# Mutating an antibody Fv against a Sel1 repeat protein

The target is a Sel1 repeat family protein from Vibrionaceae, possibly a single domain of it. Its binding site spans several helices and a loop, mixing lysines and glutamates with aromatic and aliphatic side chains.

Target sequence: MKQDFNKSAHFLEGAAKSGDAKSQFRYSALLLDGKGTPKNEAMALHYSKLAADNNYPDALYTTALMYFNGFGTEKNHDLALYYAEKAMKKGDSEASKLVKHIKSKKKKLFGLFN

Starting antibody Fv: VH: QVQLVQSGAEVKKPGASVKVSCRASGYTVEEDKTHWVRQAPGQGLEWMGWSLPLFGLTNYTQKFQGRVTLTTDTSINTAYMELSRLRPDDTAVYYCAREVDTPNDQSYFDPWGQGTLVTVSS VL: QSVLTQPPSASGSPGQSVTISCTGTSNDVEEFNSVSWYQHHPGKAPKLMIYEDSKRASGVPDRFSGSKSGNTASLTVSGLQAEDEADYYCNSILGGGRSVFGGGTKLTVL

Co-folded model of the target and the binder:
């Protein structure tokens, strides 16, 4: 039987509103993709950030990517770097790649625009 | 010095697919967003989506979700746009463009490819 | 459909100035996003003219200027020359990197 995203979204919404960080992160993923709930990037960021601020590790990198690409917000490379560095310190290798990329991009931009 | 060169014009029948290439020089296509924009006859520019190969990310307008596939071959520094289940109203010039970031976290498109005319007719 | 509205046409005689407007909806996006302007001669690649509302791209003559006030951006072309005859598009990049173009303005040099 295929996964029932409507039932998953309903359950996760309740748990996310109660403050469960794992449920907040999983609900944010459904909101971002519109699975079992209308797509809502702003609410996806809200819950991903809540989970990240409660030290749920997978949410740190995801929140960094959302700020880097402007999902649910305007792009903000400083906030992207903040969350990516926190994820990197917890051993996230994709976050390490993002930190390196943001720093390299900032260095190139300084040379180009100055 | 930074340049995008696209594949040549295509003529397709309804129901077919087309794959347009966009070869970058002067920068590494993997590290920047490549956008795809089309212009139908007598119409303005219509944004289709972007890809960012370094992180495996894509984003498409809802209109093209399910019909457009953006891929990249990093060994030849080339981005691709494939549009499936073609209809006559997909007739357009298709452009690729590099997104450039500014120090203020804003962006613009520079350069653009020269465009690829895709004609869909029976 | 575009959320950026441009007049469909504009015209001026050589040596005159023309201003092309680009108006977004008043309810959110244009207050926080920068506007870029692209010149498009049919059959060629679009060319960046202005970014971040008012900054000229490299190699663009200073007779091209941009401004933004509230939810309206403007491109002004002074000292019109025949080669300025083209389509002009405003553009803003929204959340998720989604890009929006105005409907375009055909500038005719009389």
């Amino acid at each position: 039987m295929k996964q029932d995203f409507n039932k998953s979204a309903h359950f996760l919404e309740g748990a996310a509103k109660s403050g469960d960080a794992k449920s907040q992160f999983r609900y944010s993923a459904l909101l971002l993709d519109g699975k079992g709930t209308p797509k809502n990037e702003a609410m996806a960021l809200h819950y991903s950030k809540l989970a990240a601020d409660n030290n749920y590790p997978d949410a740190l990198y995801t929140t960094a990517l959302m700020y880097f690409n402007g999902f649910g917000t305007e792009k903000n490379h400083d906030l992207a770097l903040y969350y990516a560095e926190k994820a990197m310190k917890k051993g996230d290798s994709e976050a390490s790649k993002l930190v390196k990329h943001i720093k390299s991009k900032k260095k190139k931009l300084f040379g180009l625009f100055n | 010095q930074v340049q995008l060169v696209q594949s040549g014009a295509e003529v397709k029948k309804p129901g077919a697919s087309v794959k347009v290439s966009c070869r970058a020089s002067g920068y590494t296509v993997e590290e920047d967003k490549t956008h795809w924009v089309r212009q139908a006859p007598g119409q303005g520019l219509e944004w289709m989506g972007w890809s960012l190969p370094l992180f495996g990310l894509t984003n498409y307008t809802q209109k093209f979700q399910g019909r457009v596939t953006l891929t990249t071959d990093t060994s030849i520094n080339t981005a691709y746009m494939e549009l499936s289940r073609l209809r006559p109203d997909d007739t357009a010039v298709y452009y690729c463009a590099r997104e450039v970031d500014t120090p203020n976290d804003q962006s613009y498109f520079d350069p653009w490819g020269q465009g690829t005319l895709v004609t869909v007719s029976s | 459909q575009s959320v950026l509205t441009q007049p469909p046409s504009a015209s001026g005689s050589p040596g005159q100035s023309v201003t092309i407007s680009c108006t977004g909806t008043s309810n959110d996006v244009e207050e926080f996003n920068s506007v870029s302007w692209y010149q498009h001669h049919p059959g060629k690649a679009p060319k960046l003219m202005i970014y971040e509302d008012s900054k000229r791209a490299s190699g663009v003559p200073d007779r091209f200027s941009g401004s933004k006030s509230g939810n309206t951006a403007s491109l002004t072309v002074s000292g019109l020359q025949a080669e300025d005859e083209a389509d002009y598009y405003c553009n803003s990049i929204l959340g998720g990197g989604r890009s929006v173009f105005g409907g375009g303005t055909k500038l005719t040099v009389l």

Numbering is sequential along each chain, and residues without a chain label belong to the target. All structures and effects on binding described here come from computation, not from laboratory measurement. Each variant is compared with the parent sequence, the best design up to that point.

## Heavy-chain Arg107 and light-chain Asn96

This variant has arginine in place of heavy-chain Ser107, which hydrogen-bonds to target Lys75, and asparagine in place of light-chain Gly96, whose backbone bonds to that of Gly70.

The result is a large predicted loss, with no reliable pose. Arginine may repel Lys75, or asparagine may crowd the loop.

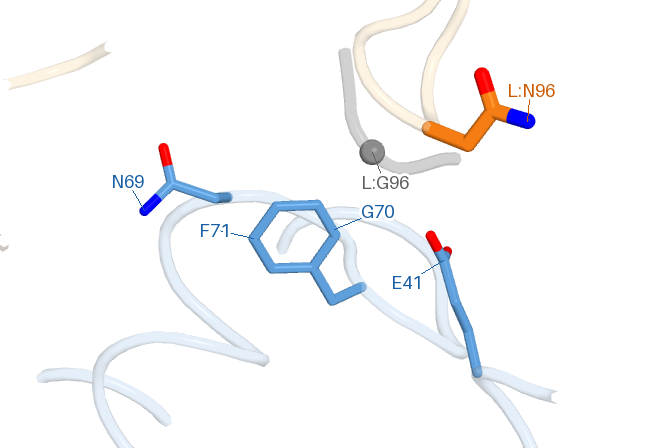
Asparagine in place of light-chain Gly96 near target Glu41, Gly70 and Phe71, with the old side chain gray, the new one orange and target residues blue. Dashes in these pictures mark polar contacts in a single prediction; the text goes by what most predictions agree on, which may be fewer bonds.

## Heavy-chain Gly54 and Lys102

Glycine goes in place of heavy-chain Leu54, which packs against target His101 and makes a backbone hydrogen bond to Lys97. Lysine goes in place of heavy-chain Thr102, which grazes Leu109 and Phe113.

The modelled interaction gets much weaker. Glycine keeps the backbone bond but loses the packing. The new lysine forms a backbone bond to Lys75, while heavy-chain Glu99 loses its salt bridge there and heavy-chain Pro103 shifts from Phe113 to Lys105. Lost packing and a disturbed CDR-H3 could both contribute.

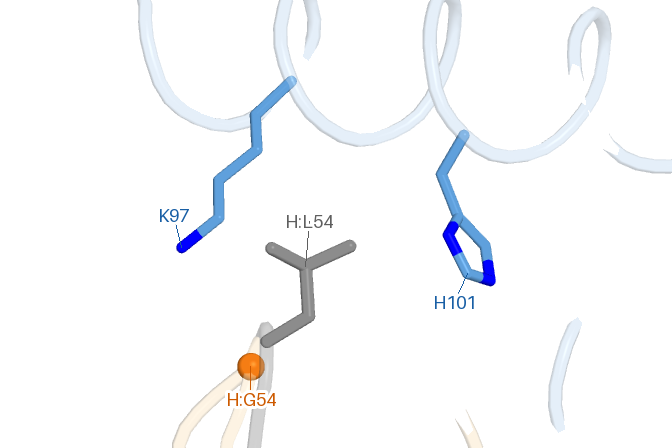
Glycine in place of heavy-chain Leu54, with target Lys97 and His101.

## Heavy-chain Asp31 and light-chain Tyr32

Here aspartate stands in place of heavy-chain Glu31, the salt-bridge partner of target Lys108, and tyrosine in place of light-chain Phe32, which has no steady contact.

The calculation shows essentially no change. Aspartate only brushes His101 and Lys105, and tyrosine brushes Glu74. The Lys108 bridge appears dispensable.

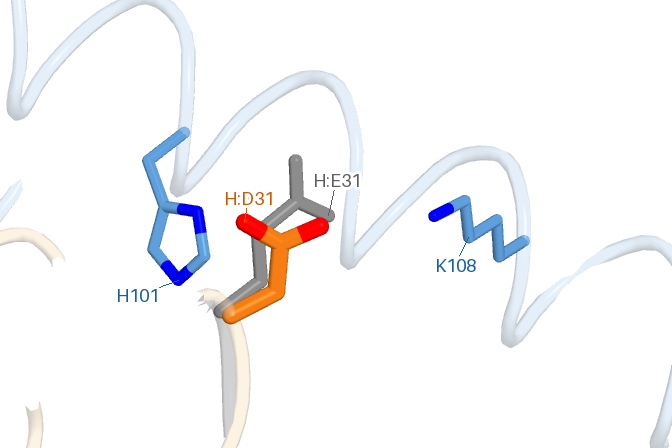
Aspartate in place of heavy-chain Glu31, with target His101 and Lys108.

## Heavy-chain Ser31 and light-chain His98

Serine in place of heavy-chain Glu31 is paired with histidine in place of light-chain Arg98. The old residues form salt bridges with target Lys108 and Glu41, respectively.

This pair is strongly disfavored by the calculation, which finds no dependable pose. Removing two complementary charges at once may be the cause.

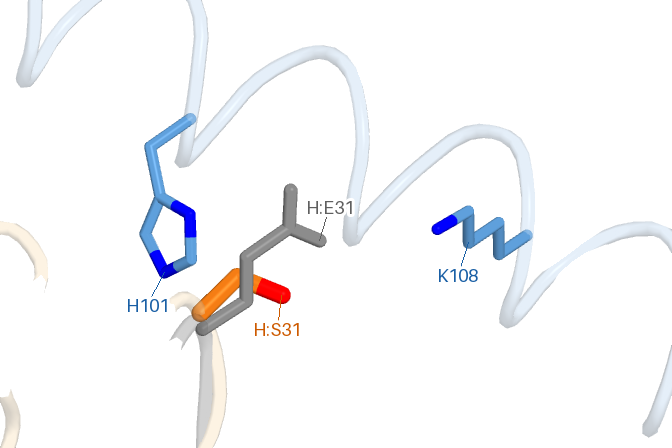
Serine in place of heavy-chain Glu31, with target His101 and Lys108.

## Heavy-chain Val52 and Leu55

The mutations are valine in place of heavy-chain Leu52, which lightly touches target Phe68 and Asn69, and leucine in place of heavy-chain Phe55, which rests against Lys97, Leu98 and His101.

The modelled interface deteriorates sharply, and the pose becomes uncertain. Both side chains shrink, plausibly leaving the helical surface poorly covered.

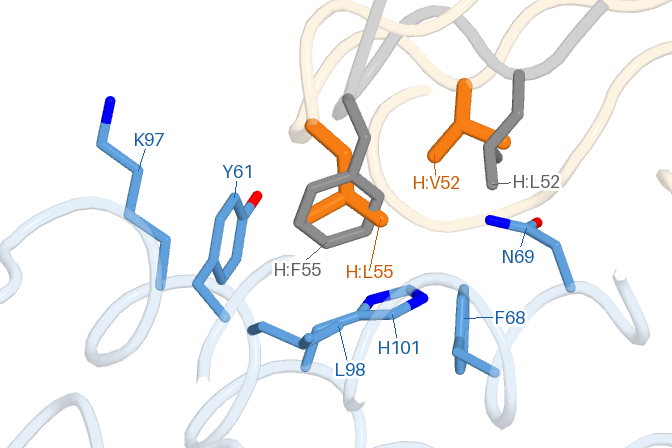
Valine and leucine in place of heavy-chain Leu52 and Phe55, with target Phe68, Lys97, Leu98 and His101.

## Heavy-chain Glu101 and Asn105

Glutamate goes in place of heavy-chain Asp101, which bridges target Lys75 and Lys105 and packs against His77. Asparagine goes in place of heavy-chain Asp105, which lies against Asn76 and His77 and hydrogen-bonds to the histidine's side chain and backbone.

The combination is computed to be unfavorable. Glutamate keeps both bridges and bonds to His77, but asparagine retains only His77 packing, and light-chain Arg98 loses Glu41. The longer acid may displace its neighbors.

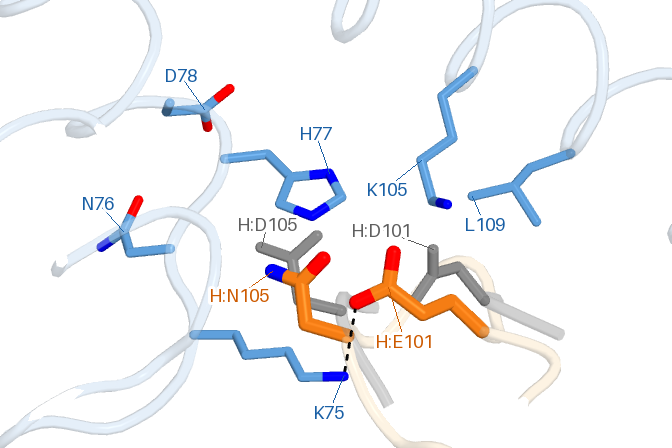
Glutamate and asparagine in place of heavy-chain Asp101 and Asp105, with target Lys75, Asn76, His77 and Lys105.

## Heavy-chain Phe54 and Arg57

This variant carries phenylalanine in place of heavy-chain Leu54, the contact for target Lys97 and His101, and arginine in place of heavy-chain Leu57, which skims Leu65 and Asn69.

A large predicted loss follows, without a settled pose. Either larger side chain may be too bulky, and arginine adds positive charge near a lysine-rich surface.

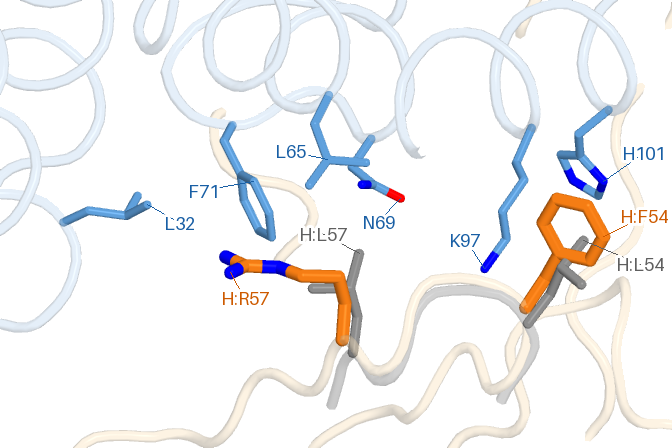
Phenylalanine and arginine in place of heavy-chain Leu54 and Leu57, with target Leu65, Asn69, Lys97 and His101.

## Heavy-chain Asn32 and Asp54

Asparagine in place of heavy-chain Asp32, which pairs with target Lys105, accompanies aspartate in place of heavy-chain Leu54, which packs against His101.

The modelled interaction gets weaker. Neutral asparagine only grazes Lys105, and the new aspartate keeps the backbone bond to Lys97 without the His101 packing. Losing a salt bridge and a nonpolar contact together probably explains the decline.

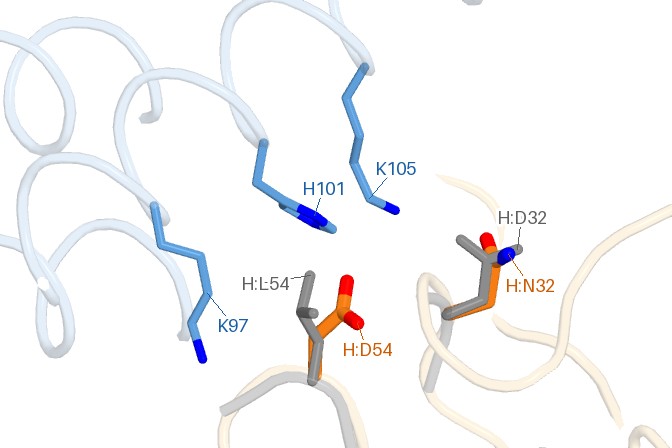
Asparagine and aspartate in place of heavy-chain Asp32 and Leu54, with target Lys97, His101 and Lys105.

## Heavy-chain His31 and Phe108

Histidine stands in place of heavy-chain Glu31, which bridges to target Lys108, and phenylalanine in place of heavy-chain Tyr108, which just reaches Phe113.

The calculation strongly disfavors the variant. The new rings pack against His101 and Phe113, respectively, but the light-chain Arg98 bridge and the packing of heavy-chain Asp101 against Lys105 disappear. The contacts do not explain so large a loss, although removing an acid near the target's lysines may matter.

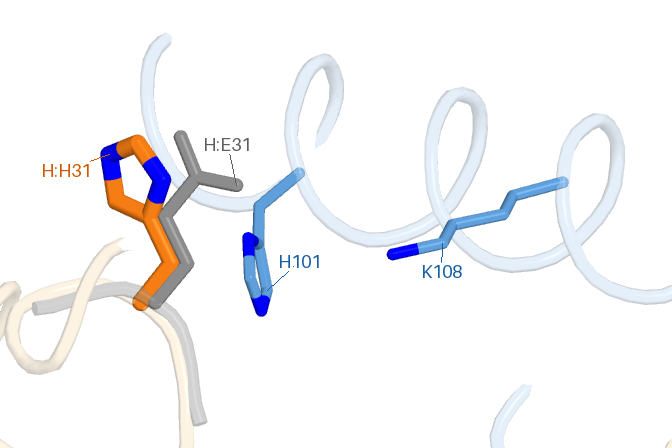
Histidine in place of heavy-chain Glu31, with target His101 and Lys108.

## Heavy-chain Tyr33 and light-chain Tyr32

Tyrosine goes in place of both heavy-chain Lys33, which hydrogen-bonds to target Asn69, and light-chain Phe32, which lacks a stable contact.

The predicted interaction stays about level. Heavy-chain Tyr33 keeps the bond and packs against Asn69 and Lys75. However, heavy-chain Ser107 loses its Lys75 bond and light-chain Tyr51 leaves Phe113, so the changes may cancel.

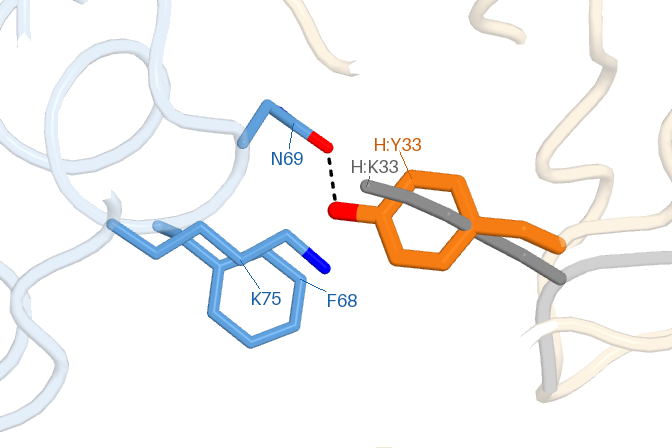
Tyrosine in place of heavy-chain Lys33, with target Phe68, Asn69 and Lys75.

## Heavy-chain Asn105 and light-chain Ser33

The variant combines asparagine in place of heavy-chain Asp105, which contacts target Asn76 and His77, with serine in place of light-chain Asn33, which grazes Glu74.

The computed effect is neutral. Asparagine packs against Lys75 and Asn76 and keeps the bond to the His77 backbone, while serine still grazes Glu74. This heavy-chain position apparently needs no charge, which points toward heavy-chain Glu101 in the earlier loss.

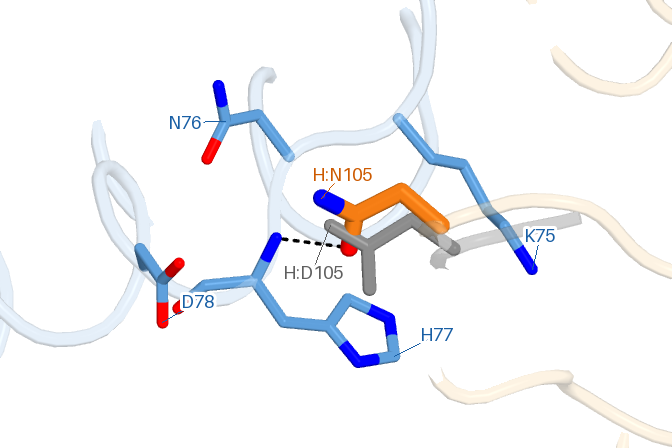
Asparagine in place of heavy-chain Asp105, with target Lys75, Asn76 and His77.

## Heavy-chain Phe54 and light-chain Asp33

Phenylalanine in place of heavy-chain Leu54, which lies against target His101, is now joined by aspartate in place of light-chain Asn33, at the edge of Glu74.

The modelled interface deteriorates severely, leaving no trustworthy pose. A second large loss with this phenylalanine suggests it fits poorly, though aspartate could also repel Glu74.

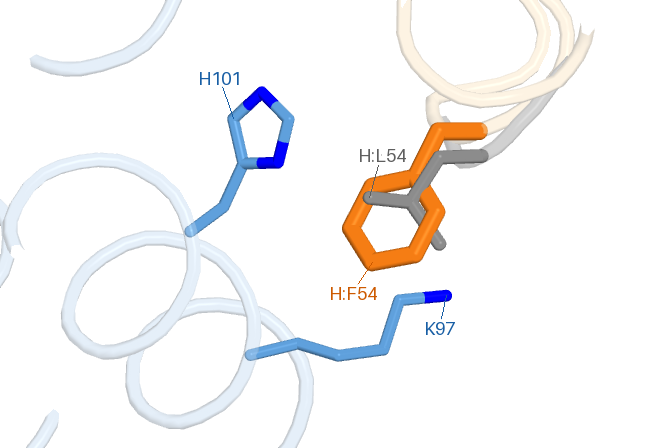
Phenylalanine in place of heavy-chain Leu54, with target Lys97 and His101.

## Heavy-chain Tyr32, Tyr59 and Glu101 with light-chain Gln95

The heavy chain takes tyrosine in place of Asp32 and of Asn59, and glutamate in place of Asp101. The two aspartates bridge to target Lys105, the second also to Lys75, while the asparagine brushes Phe71. Glutamine goes in place of light-chain Gly95, which skirts Glu41, Gly70 and Thr73.

The set is computed to be highly unfavorable, and no clear pose emerges. All four side chains grow and one acid is removed, so crowding and lost attraction are both plausible.

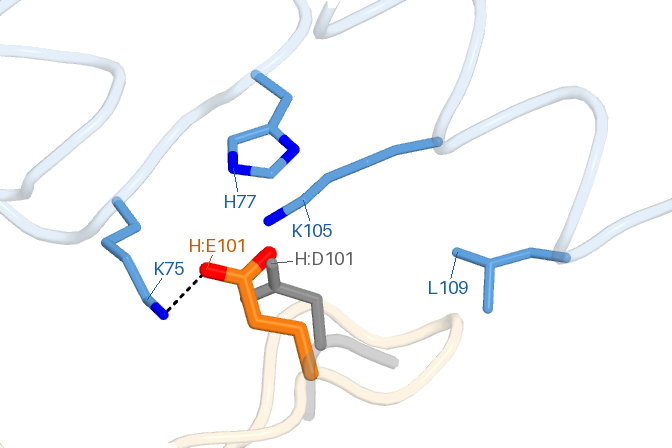
Glutamate in place of heavy-chain Asp101, with target Lys75, His77 and Lys105.

## Heavy-chain Asp31 and His33

Aspartate goes in place of heavy-chain Glu31, the partner of target Lys108, and histidine in place of heavy-chain Lys33, which bonds to Asn69.

The calculation favors this variant, and it becomes the parent sequence. Aspartate packs against His101 and makes a backbone hydrogen bond to it. Histidine keeps the Asn69 bond, and heavy-chain Trp50 gains packing there, although light-chain Arg98 loses Glu41. Histidine may help by removing positive charge near Lys75, but tyrosine did so without a gain, so the fit of the pair probably matters too.

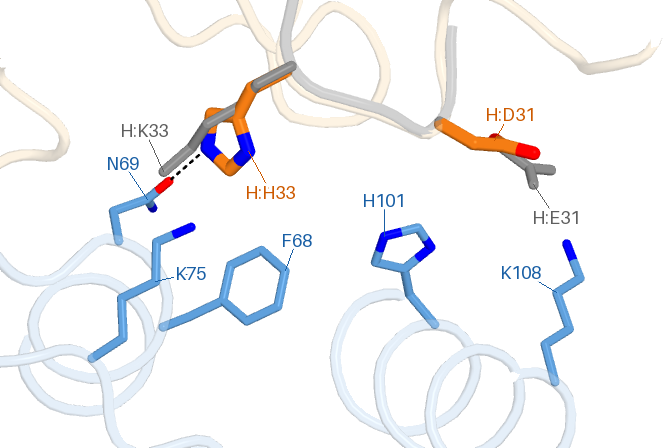
Aspartate and histidine in place of heavy-chain Glu31 and Lys33, with target Asn69, Lys75, His101 and Lys108.

## Heavy-chain Ser57 and Asn105

Serine stands in place of heavy-chain Leu57, which lightly touches target Leu65 and Asn69, and asparagine in place of heavy-chain Asp105, which contacts Asn76 and His77.

The modelled interaction gets stronger, and both mutations enter the parent sequence. Serine hydrogen-bonds to Asn69, while asparagine packs against Lys75 and Asn76 and bonds to the His77 backbone. Since the asparagine brought no gain before, the serine's hydroxyl is the likelier contributor, though it is not tested alone.

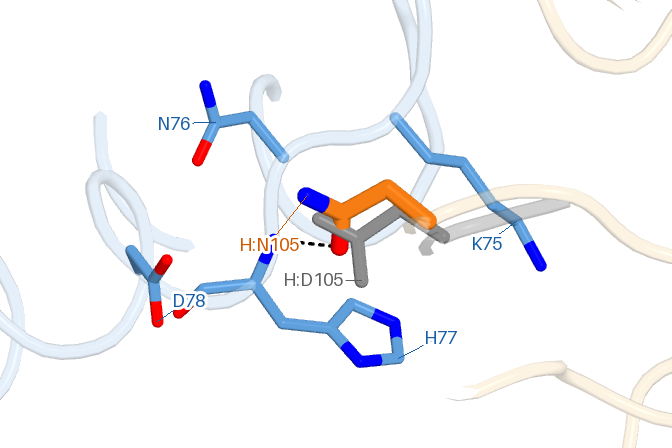
Asparagine in place of heavy-chain Asp105, with target Lys75, Asn76 and His77.

## Light-chain Tyr32, Ser33, Arg93 and Ser97

The light chain takes tyrosine in place of Phe32 and arginine in place of Ile93, neither of which holds a steady contact. Serine goes in place of both light-chain Asn33, now packed against target Glu74, and light-chain Gly97, which grazes Asn69 and Gly70.

The result is a predicted gain, and all four are kept. Light-chain Ser97 hydrogen-bonds to Glu41, packs against Phe71 and takes over the Gly70 backbone bond from light-chain Gly96. The arginine packs against Lys75 despite their like charges, and the other two only brush Glu74. Those two appeared in neutral variants, so the CDR-L3 pair probably accounts for the gain.

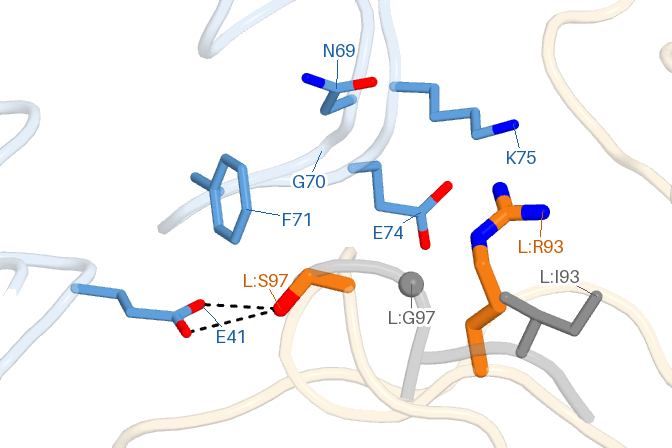
Arginine and serine in place of light-chain Ile93 and Gly97, with target Glu41, Gly70, Phe71 and Lys75.

## What this target wants from a binder

The best design carries heavy-chain Asp31, His33, Ser57 and Asn105 with light-chain Tyr32, Ser33, Arg93 and Ser97. Its modelled interface is confident and much improved over the start.

Final sequence: VH: QVQLVQSGAEVKKPGASVKVSCRASGYTVEDDHTHWVRQAPGQGLEWMGWSLPLFGSTNYTQKFQGRVTLTTDTSINTAYMELSRLRPDDTAVYYCAREVDTPNNQSYFDPWGQGTLVTVSS VL: QSVLTQPPSASGSPGQSVTISCTGTSNDVEEYSSVSWYQHHPGKAPKLMIYEDSKRASGVPDRFSGSKSGNTASLTVSGLQAEDEADYYCNSRLGGSRSVFGGGTKLTVL

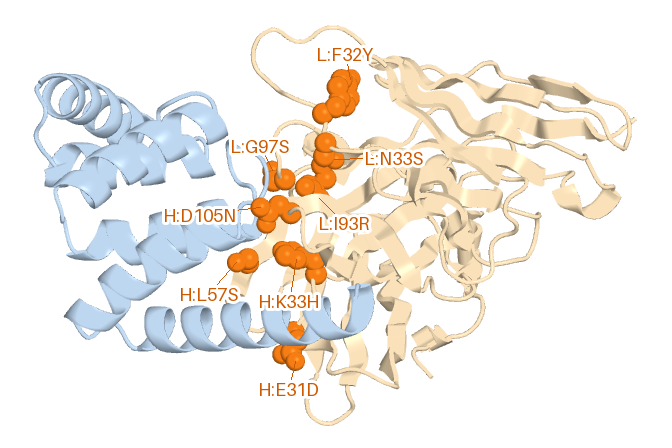
The final complex, with the target pale blue, the binder pale orange and side chains that differ from the start as orange spheres.

The predictions favor acids facing target Lys75 and Lys105, supplied by heavy-chain Asp32, Glu99 and Asp101, along with heavy-chain Asp31 against His101. They favor nonpolar cover on the helices: heavy-chain Leu54 and Phe55 around Lys97, Leu98 and His101, and heavy-chain Pro103 and Tyr108 with light-chain Tyr51 against Phe113.

Along the target's loop, they favor compact hydrogen-bonding groups: heavy-chain His33 and Ser57 at Asn69, heavy-chain Asn105 at the His77 backbone, and light-chain Ser97 at Glu41 and Gly70. Heavy-chain Trp50 covers Phe71. The starting salt bridges to Lys108 and Glu41 appear optional.

The calculations discourage replacing heavy-chain Leu54, shrinking heavy-chain Leu52 and Phe55, lengthening heavy-chain Asp101, or removing the acid at heavy-chain position 31 or 32. Because every variant combines mutations, these preferences remain inferences.